# Side-chain changes in a minibinder against a Streptomyces HEAT repeat-containing protein

The site on this Streptomyces HEAT repeat-containing protein mixed nonpolar side chains with acidic and basic ones. The problem for a 69-residue minibinder was to cover greasy surface without stripping water from charges that it could not pair. All structures and binding effects described here were predicted by computation, not measured.

Target sequence: MGIKPSVQLARMQTFAWDRNWDITGATREDESPTRFSWVTIGGGTGIVYLEDPYIGVNYAVITGDSVDPVAEDIRSALDCWTFEEAVSQATGSPDRDAKIRGIYIGALSASAAERDRLVSTFQRLAGDSDADIRHALLVGIGYVGPDVRLRHIAEGLCDNDPDDEVRRDAELLLEGLGRLEQ

Starting binder: RKNRLFLAAFFFYNILINSGVSDDVLDSFIEFAEELAEEDGDDDGDEIEEVIEELKRMKAEQEEKAARR

Structure prediction before any mutation:
Amino acid sequence: MGIKPSVQLARMQTFAWDRNWDITGATREDESPTRFSWVTIGGGTGIVYLEDPYIGVNYAVITGDSVDPVAEDIRSALDCWTFEEAVSQATGSPDRDAKIRGIYIGALSASAAERDRLVSTFQRLAGDSDADIRHALLVGIGYVGPDVRLRHIAEGLCDNDPDDEVRRDAELLLEGLGRLEQ
Amino acid sequence: RKNRLFLAAFFFYNILINSGVSDDVLDSFIEFAEELAEEDGDDDGDEIEEVIEELKRMKAEQEEKAARR
Repeated sequence: MGIKPSVQLARMQTFAWDRNWDITGATREDESPTRFSWVTIGGGTGIVYLEDPYIGVNYAVITGDSVDPVAEDIRSALDCWTFEEAVSQATGSPDRDAKIRGIYIGALSASAAERDRLVSTFQRLAGDSDADIRHALLVGIGYVGPDVRLRHIAEGLCDNDPDDEVRRDAELLLEGLGRLEQ
Repeated sequence: RKNRLFLAAFFFYNILINSGVSDDVLDSFIEFAEELAEEDGDDDGDEIEEVIEELKRMKAEQEEKAARR
């Protein structure tokens, strides 16, 4: 789930402390990228917070049991991107950089219930006239991870995209997803 | 070029996020990142090397935790 820049590490740490989450990992202060991980009381749900320098967004990844209740707790207490905000930016912004951020935040913020809409949005963006948007789409598919419908989008770009770099990027994405799935 | 950096960084973070990836998967991502860094004429080489170093730190961390058990 995408985290807005106003939150930052300090607010995330305070939030986790208030809930007595146990720290399970942290990047040292002098090392990059910033990463903190916790587990909830009882150990059922893992939370990893990252400040990602490669796509320029901050986000939390929630795994294990009770994913939806923990996600809702974070969303209600911290300033988070919504999937609606991401889709609006990805499909409606006149600014290329804002569209690209919308793609990344959409990939990171879509819930299981929102996956069909994410796929539909990404299918539409695969036809965008701007090769930089189609590239960002491939990156966004990678951030979602293995999904058969998103893989089919990447396969279409690999086979048919008019831009050589987009075809090469799609090839790299498909190879990487294959390695992840072993 | 920047695309390959982002793809390498993405798979690096997927490993971090999914935690519990096997040593074989982590080695495979390191190998993939090293292959990307070796391509001719690519200005992204230094940035991909940073990803490779982080993946190797993660591998060392996993080995250290395993040795404690």

Each trial modified the template, the best design up to that point, and only changes predicted to improve binding were carried forward.

## Trial 1: F to A at 10, I to V at 17, V to I at 51

Together, F to A at position 10, I to V at position 17 and V to I at position 51 were predicted to improve binding greatly and were retained. The starting binder had no reliable placement. Now A10 lay against target G142 and Y143, V17 against target V61, and I51 against target Y54. A smaller residue 10 may have let the first helix approach closely, although no change was tested alone.

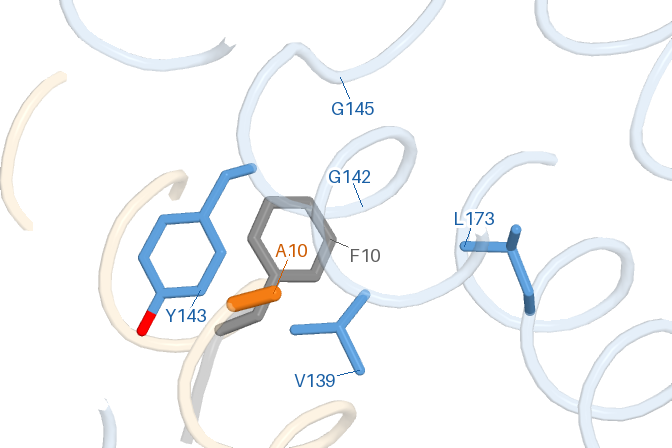
F to A at position 10, with the old side chain gray, the new one orange, and target residues including G142 and Y143 blue. Each close-up shows one of several predicted models, with close polar atoms joined by dashes; the text goes by what most predictions agree on, which may be fewer bonds.

## Trial 2: F to T at 11, F to V at 32

The calculation strongly disfavored F to T at position 11 with F to V at position 32. In the template, F11 on the first helix covered target L173, G176, L177 and L180, while F32 on the second met target E175, G176 and R179. The variant could not be placed reliably, suggesting that one or both rings anchored it.

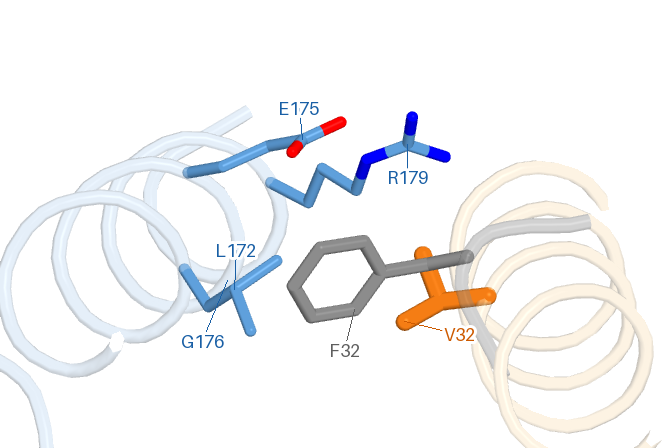
F to V at position 32, near target E175, G176 and R179.

## Trial 3: N to R at 3

N to R at position 3 left predicted binding essentially unchanged. Arginine lost asparagine's hydrogen bonds to target H135 and D169. It formed a salt bridge with target E165, but binder R4 lost its own, so the pairing apparently just changed hands.

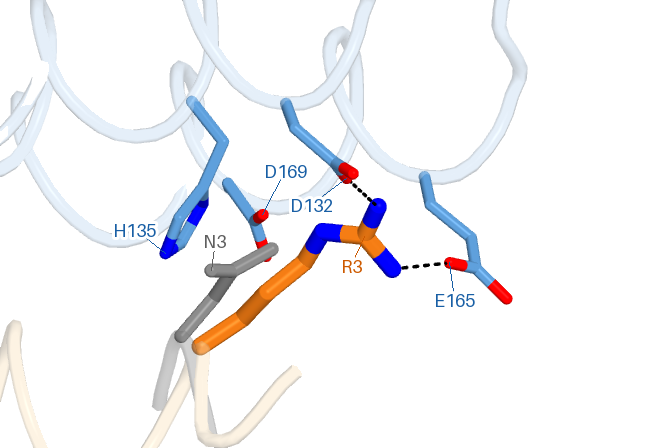
N to R at position 3, near target H135, E165 and D169.

## Trial 4: N to W at 3

With N to W at position 3, the design was predicted to bind better and became the template. Near the start of the first helix, tryptophan rested on target D132, H135 and A136. Burial of its broad ring probably outweighed the lost hydrogen bonds to target H135 and D169.

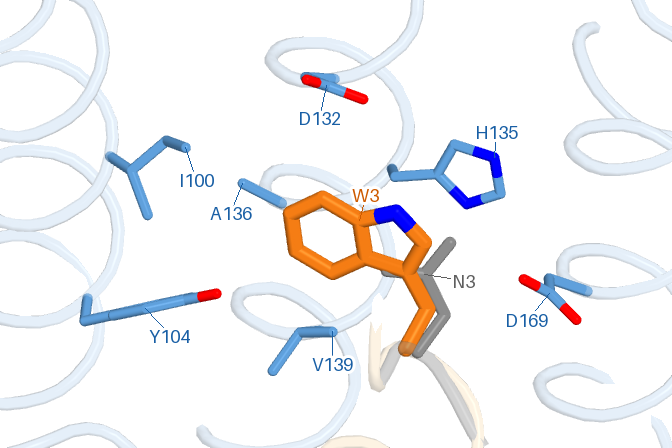
N to W at position 3, beside target D132, H135 and A136.

## Trial 5: W to N at 3, F to Y at 32

W to N at position 3 with F to Y at position 32 was computed to be neutral. N3 recovered its hydrogen bonds, and Y32 kept phenylalanine's contacts while hydrogen bonding to the backbone of target L172. Since asparagine had been less favorable than tryptophan, tyrosine may have offset the reversal.

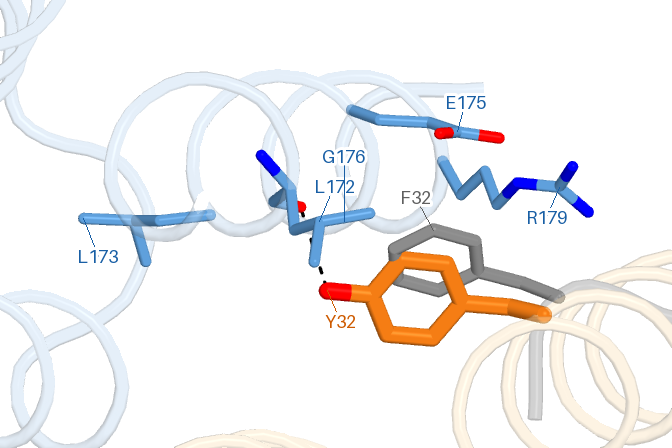
F to Y at position 32, beside target L172 and G176.

## Trial 6: F to A at 11, F to V at 32

F to A at position 11 and F to V at position 32 were jointly predicted to impair binding severely. Without the two rings around target G176, the binder again had no dependable position. Neither alanine nor threonine could fill a ring's space, but both were paired with V32, leaving each position's share unresolved.

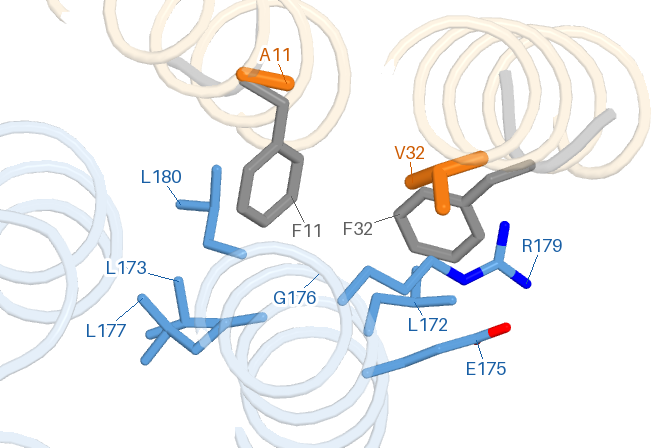
F to A at position 11 and F to V at position 32, around target L173, G176 and L180.

## Trial 7: R to K at 1, E to D at 35

R to K at position 1 with E to D at position 35 made little computed difference. Salt bridges from R1 to target D132 and from E35 to target R179 disappeared. Those residues had also been near like charges, target R96 and E175 respectively, so lost attraction and relieved repulsion may have balanced.

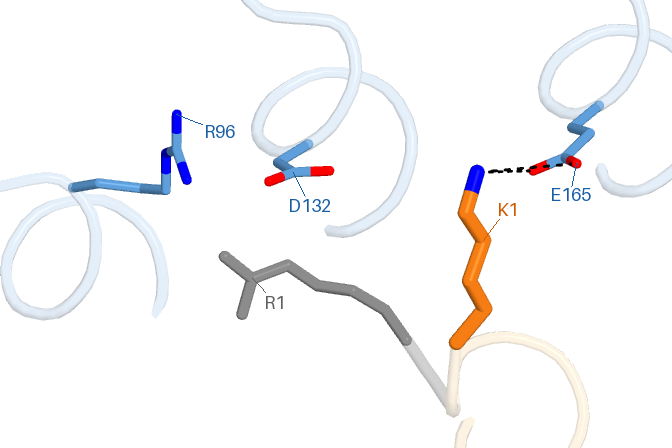
R to K at position 1, near target R96 and D132.

## Trial 8: R to Y at 4, V to F at 25

Combining R to Y at position 4 with V to F at position 25 was computed to be highly unfavorable. R4 had paired with target E165 and D169, whereas tyrosine only grazed target D169 and L172. F25 reached target L180, but contacts shifted elsewhere. Losing a positive charge beside the acids was a plausible cause.

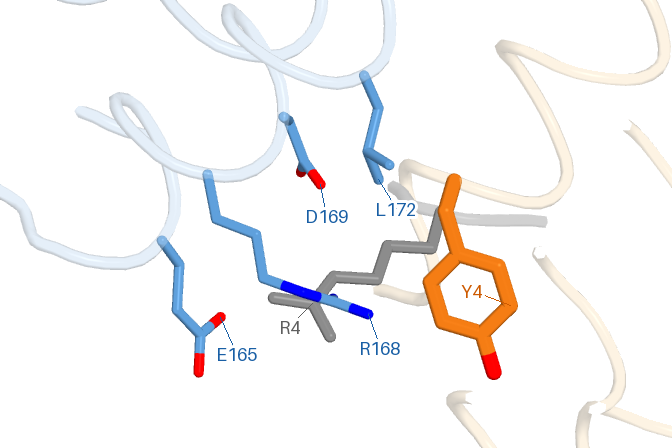
R to Y at position 4, near target E165, D169 and L172.

## Trial 9: V to Q at 25, E to R at 54

The calculation favored V to Q at position 25 with E to R at position 54, and both entered the template. On the third helix, E54 had sat against the like-charged target E31. Arginine instead hydrogen bonded to the backbone of target S32. Residue 25 made only glancing contact before and after, so relief of repulsion seemed the likelier, though unisolated, explanation.

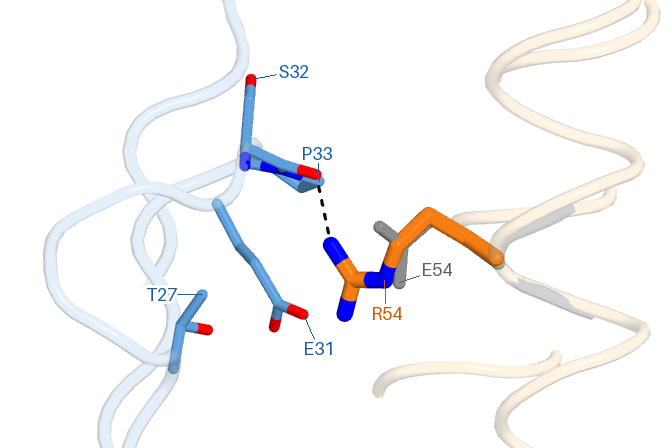
E to R at position 54, beside target E31 and S32.

## Trial 10: F to W at 32

F to W at position 32 was predicted to bind about equally well. Tryptophan preserved the packing on target L172, E175, G176 and R179 and added a hydrogen bond to the L172 backbone. That bond perhaps only repaid the cost of displacing water.

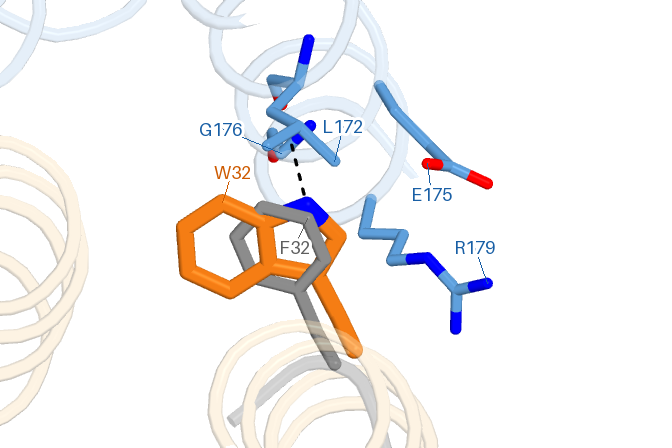
F to W at position 32, beside target L172, G176 and R179.

## Trial 11: L to P at 7, E to S at 35

The variant with L to P at position 7 and E to S at position 35 was predicted to bind far worse. L7 had nestled among target V139, D169 and L173, whereas proline met target L172. S35 made no lasting contact. Proline lacks a backbone hydrogen-bond donor and probably distorted the first helix, consistent with rearranged contacts along it.

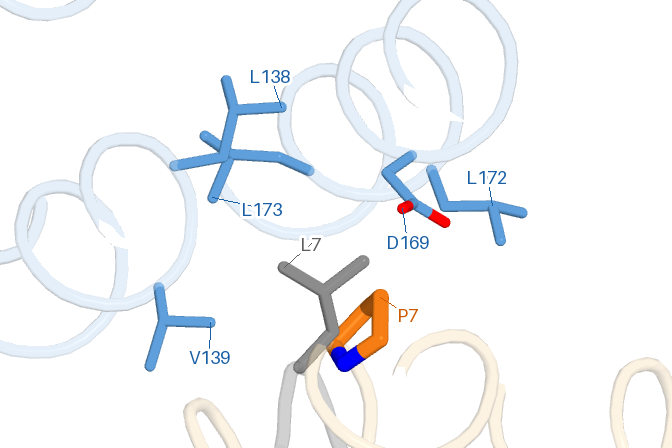
L to P at position 7, near target V139, L172 and L173.

## Trial 12: A to K at 9, E to S at 31

A to K at position 9 with E to S at position 31 was disfavored by the calculation. Lysine still touched target Y54, but binder I51 lost that contact, and binder residue 31 lost its salt bridge to target R179. Crowding, the missing charge pair or both could have been responsible.

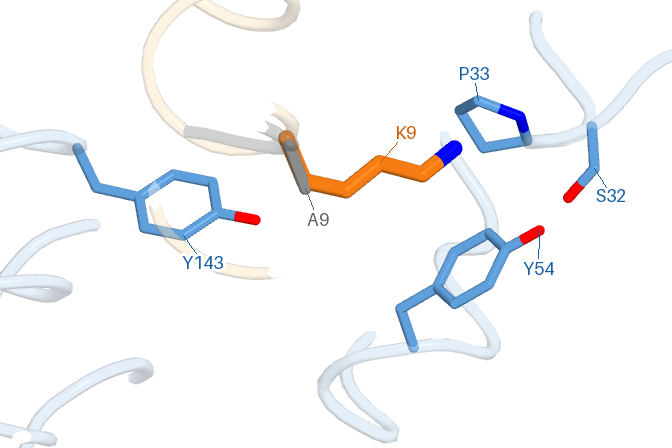
A to K at position 9, near target P33 and Y54.

## Trial 13: R to W at 4, E to K at 35

R to W at position 4 with E to K at position 35 was predicted to impair binding greatly. Tryptophan gave up the salt bridge to target D169 and merely brushed the surface, while K35 paired with target E175. As with tyrosine, a neutral ring seemed a poor match for the acidic patch.

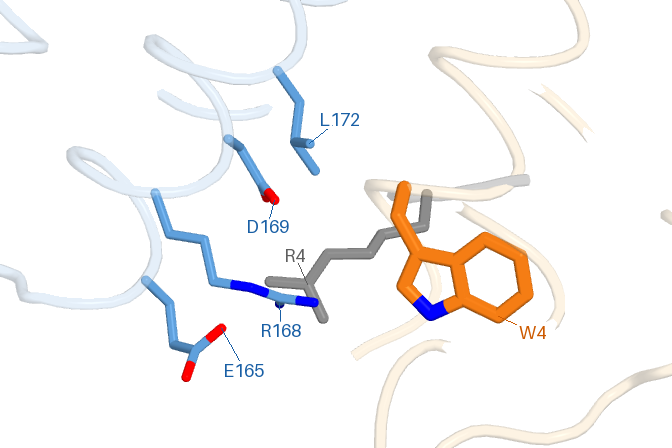
R to W at position 4, near target E165 and D169.

## Trial 14: L to V at 7, I to F at 51

L to V at position 7 with I to F at position 51 was computed to be unfavorable. Valine scarcely reached target V139 and L173, and binder R4 lost its pairing with target D169. F51 maintained contact with target Y54. The shorter residue 7 may have left a gap that leucine had filled.

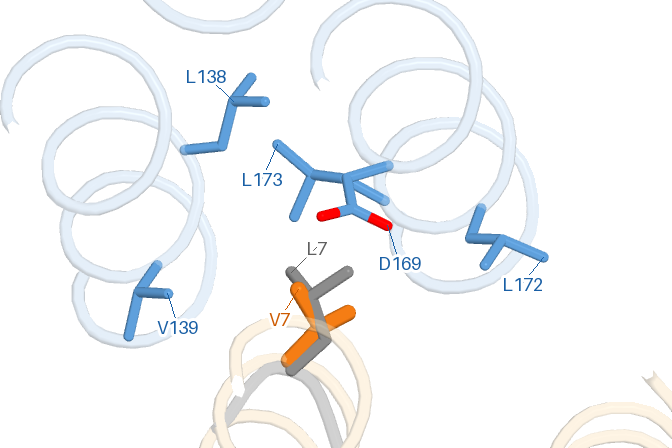
L to V at position 7, near target V139 and L173.

## Trial 15: Y to H at 13, V to I at 21

Y to H at position 13 and V to I at position 21 were together predicted to improve binding, and both were kept. Tyrosine had touched target L50, Y59, V61, L108 and Y143. Histidine covered less but hydrogen bonded to target Y59 and the backbone of target Y143. Loop residue 21 had no persistent contact in either form, which pointed tentatively to histidine's polar fit.

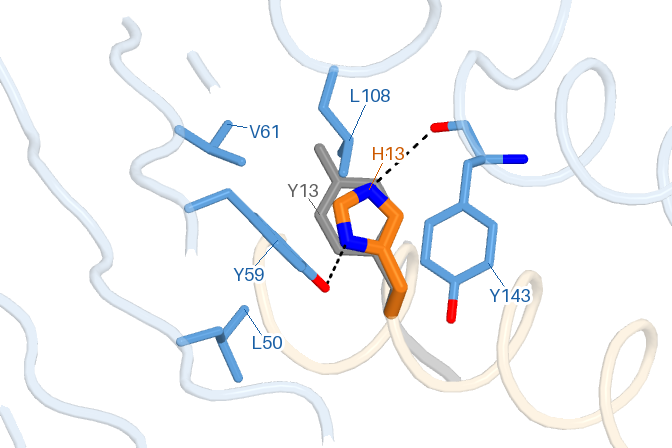
Y to H at position 13, beside target Y59 and Y143.

## Trial 16: F to I at 12, L to W at 16

The calculation heavily disfavored F to I at position 12 with L to W at position 16. Residue 12 lost contact with target P33. W16 kept leucine's neighbors, target P33, R35 and L50, but its backbone no longer hydrogen bonded to R35. Lost packing or excess bulk may have spoiled the fit.

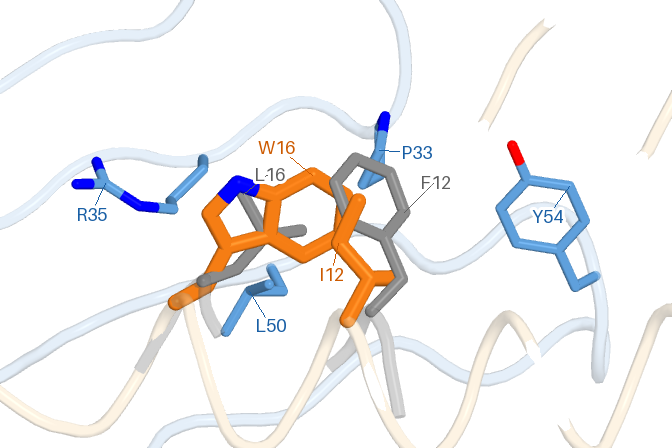
F to I at position 12 and L to W at position 16, near target P33, R35 and L50.

## Trial 17: F to L at 29, E to K at 35, M to L at 58

F to L at position 29, E to K at position 35 and M to L at position 58 left predicted binding much the same. L29 still touched target L180 but not R179, and residue 58 stayed off the interface. Reversing the charge at 35 exchanged a salt bridge with target R168 for one with target E175, leaving a like charge nearby either way.

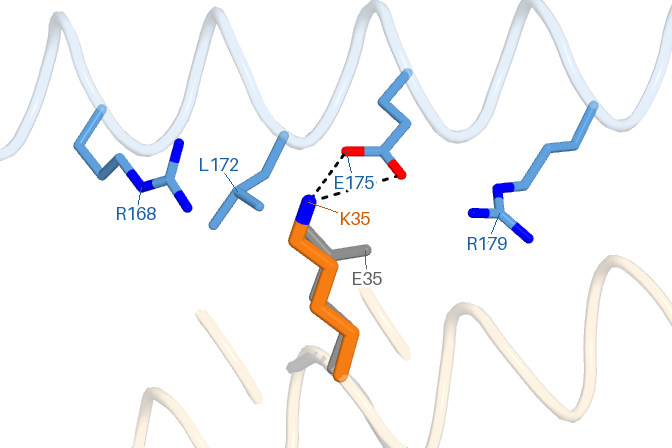
E to K at position 35, near target R168 and E175.

## Trial 18: R to K at 4, S to G at 28

R to K at position 4 with S to G at position 28 was computed to be about neutral. Lysine preserved the salt bridges to target E165 and D169, suggesting that charge mattered more than shape. Glycine lost serine's side-chain hydrogen bond to target R179 but kept the backbone one.

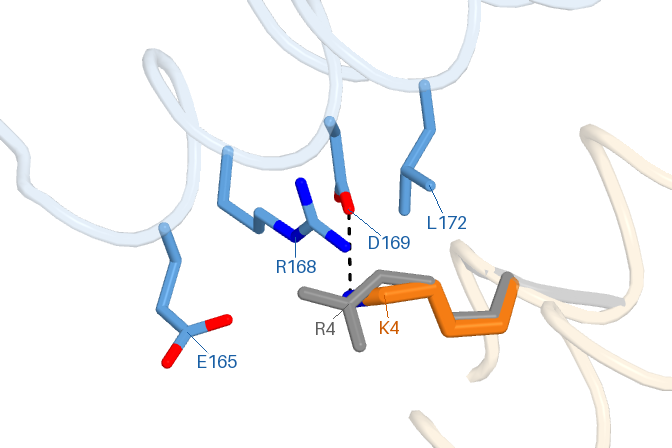
R to K at position 4, near target E165 and D169.

## The final design

The best design came from trial 15 and was predicted to bind far better than the start. It had acquired W3, A10, H13, V17, I21, Q25, I51 and R54.

Final binder: RKWRLFLAAAFFHNILVNSGISDDQLDSFIEFAEELAEEDGDDDGDEIEEIIERLKRMKAEQEEKAARR

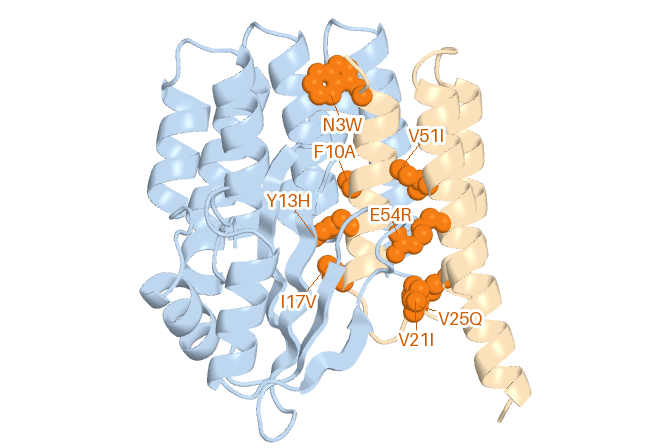
The final complex, with the target pale blue, the binder pale orange and side chains differing from the start as orange spheres.

## What the predictions favored

The binder's first helix carried most of the interface. The predictions favored tryptophan at 3, a positive charge at 4 facing target E165 and D169, and leucine at 7. A small residue at 10 against target G142 and a hydrogen-bonding histidine at 13 also belonged to favored combinations. Aromatic rings at 11 and 32 flanked target G176, with F, Y or W tolerated at 32. On the third helix, arginine at 54 appeared to suit the acidic target E31, whereas binder positions 1 and 35 were permissive.

The calculations argued against shrinking both rings at 11 and 32, placing an aromatic residue at 4, or putting proline or valine at 7. They also disfavored the variants with larger residues at 9 or 16. These cautions all came from paired changes, so the cost of each single change remained an inference.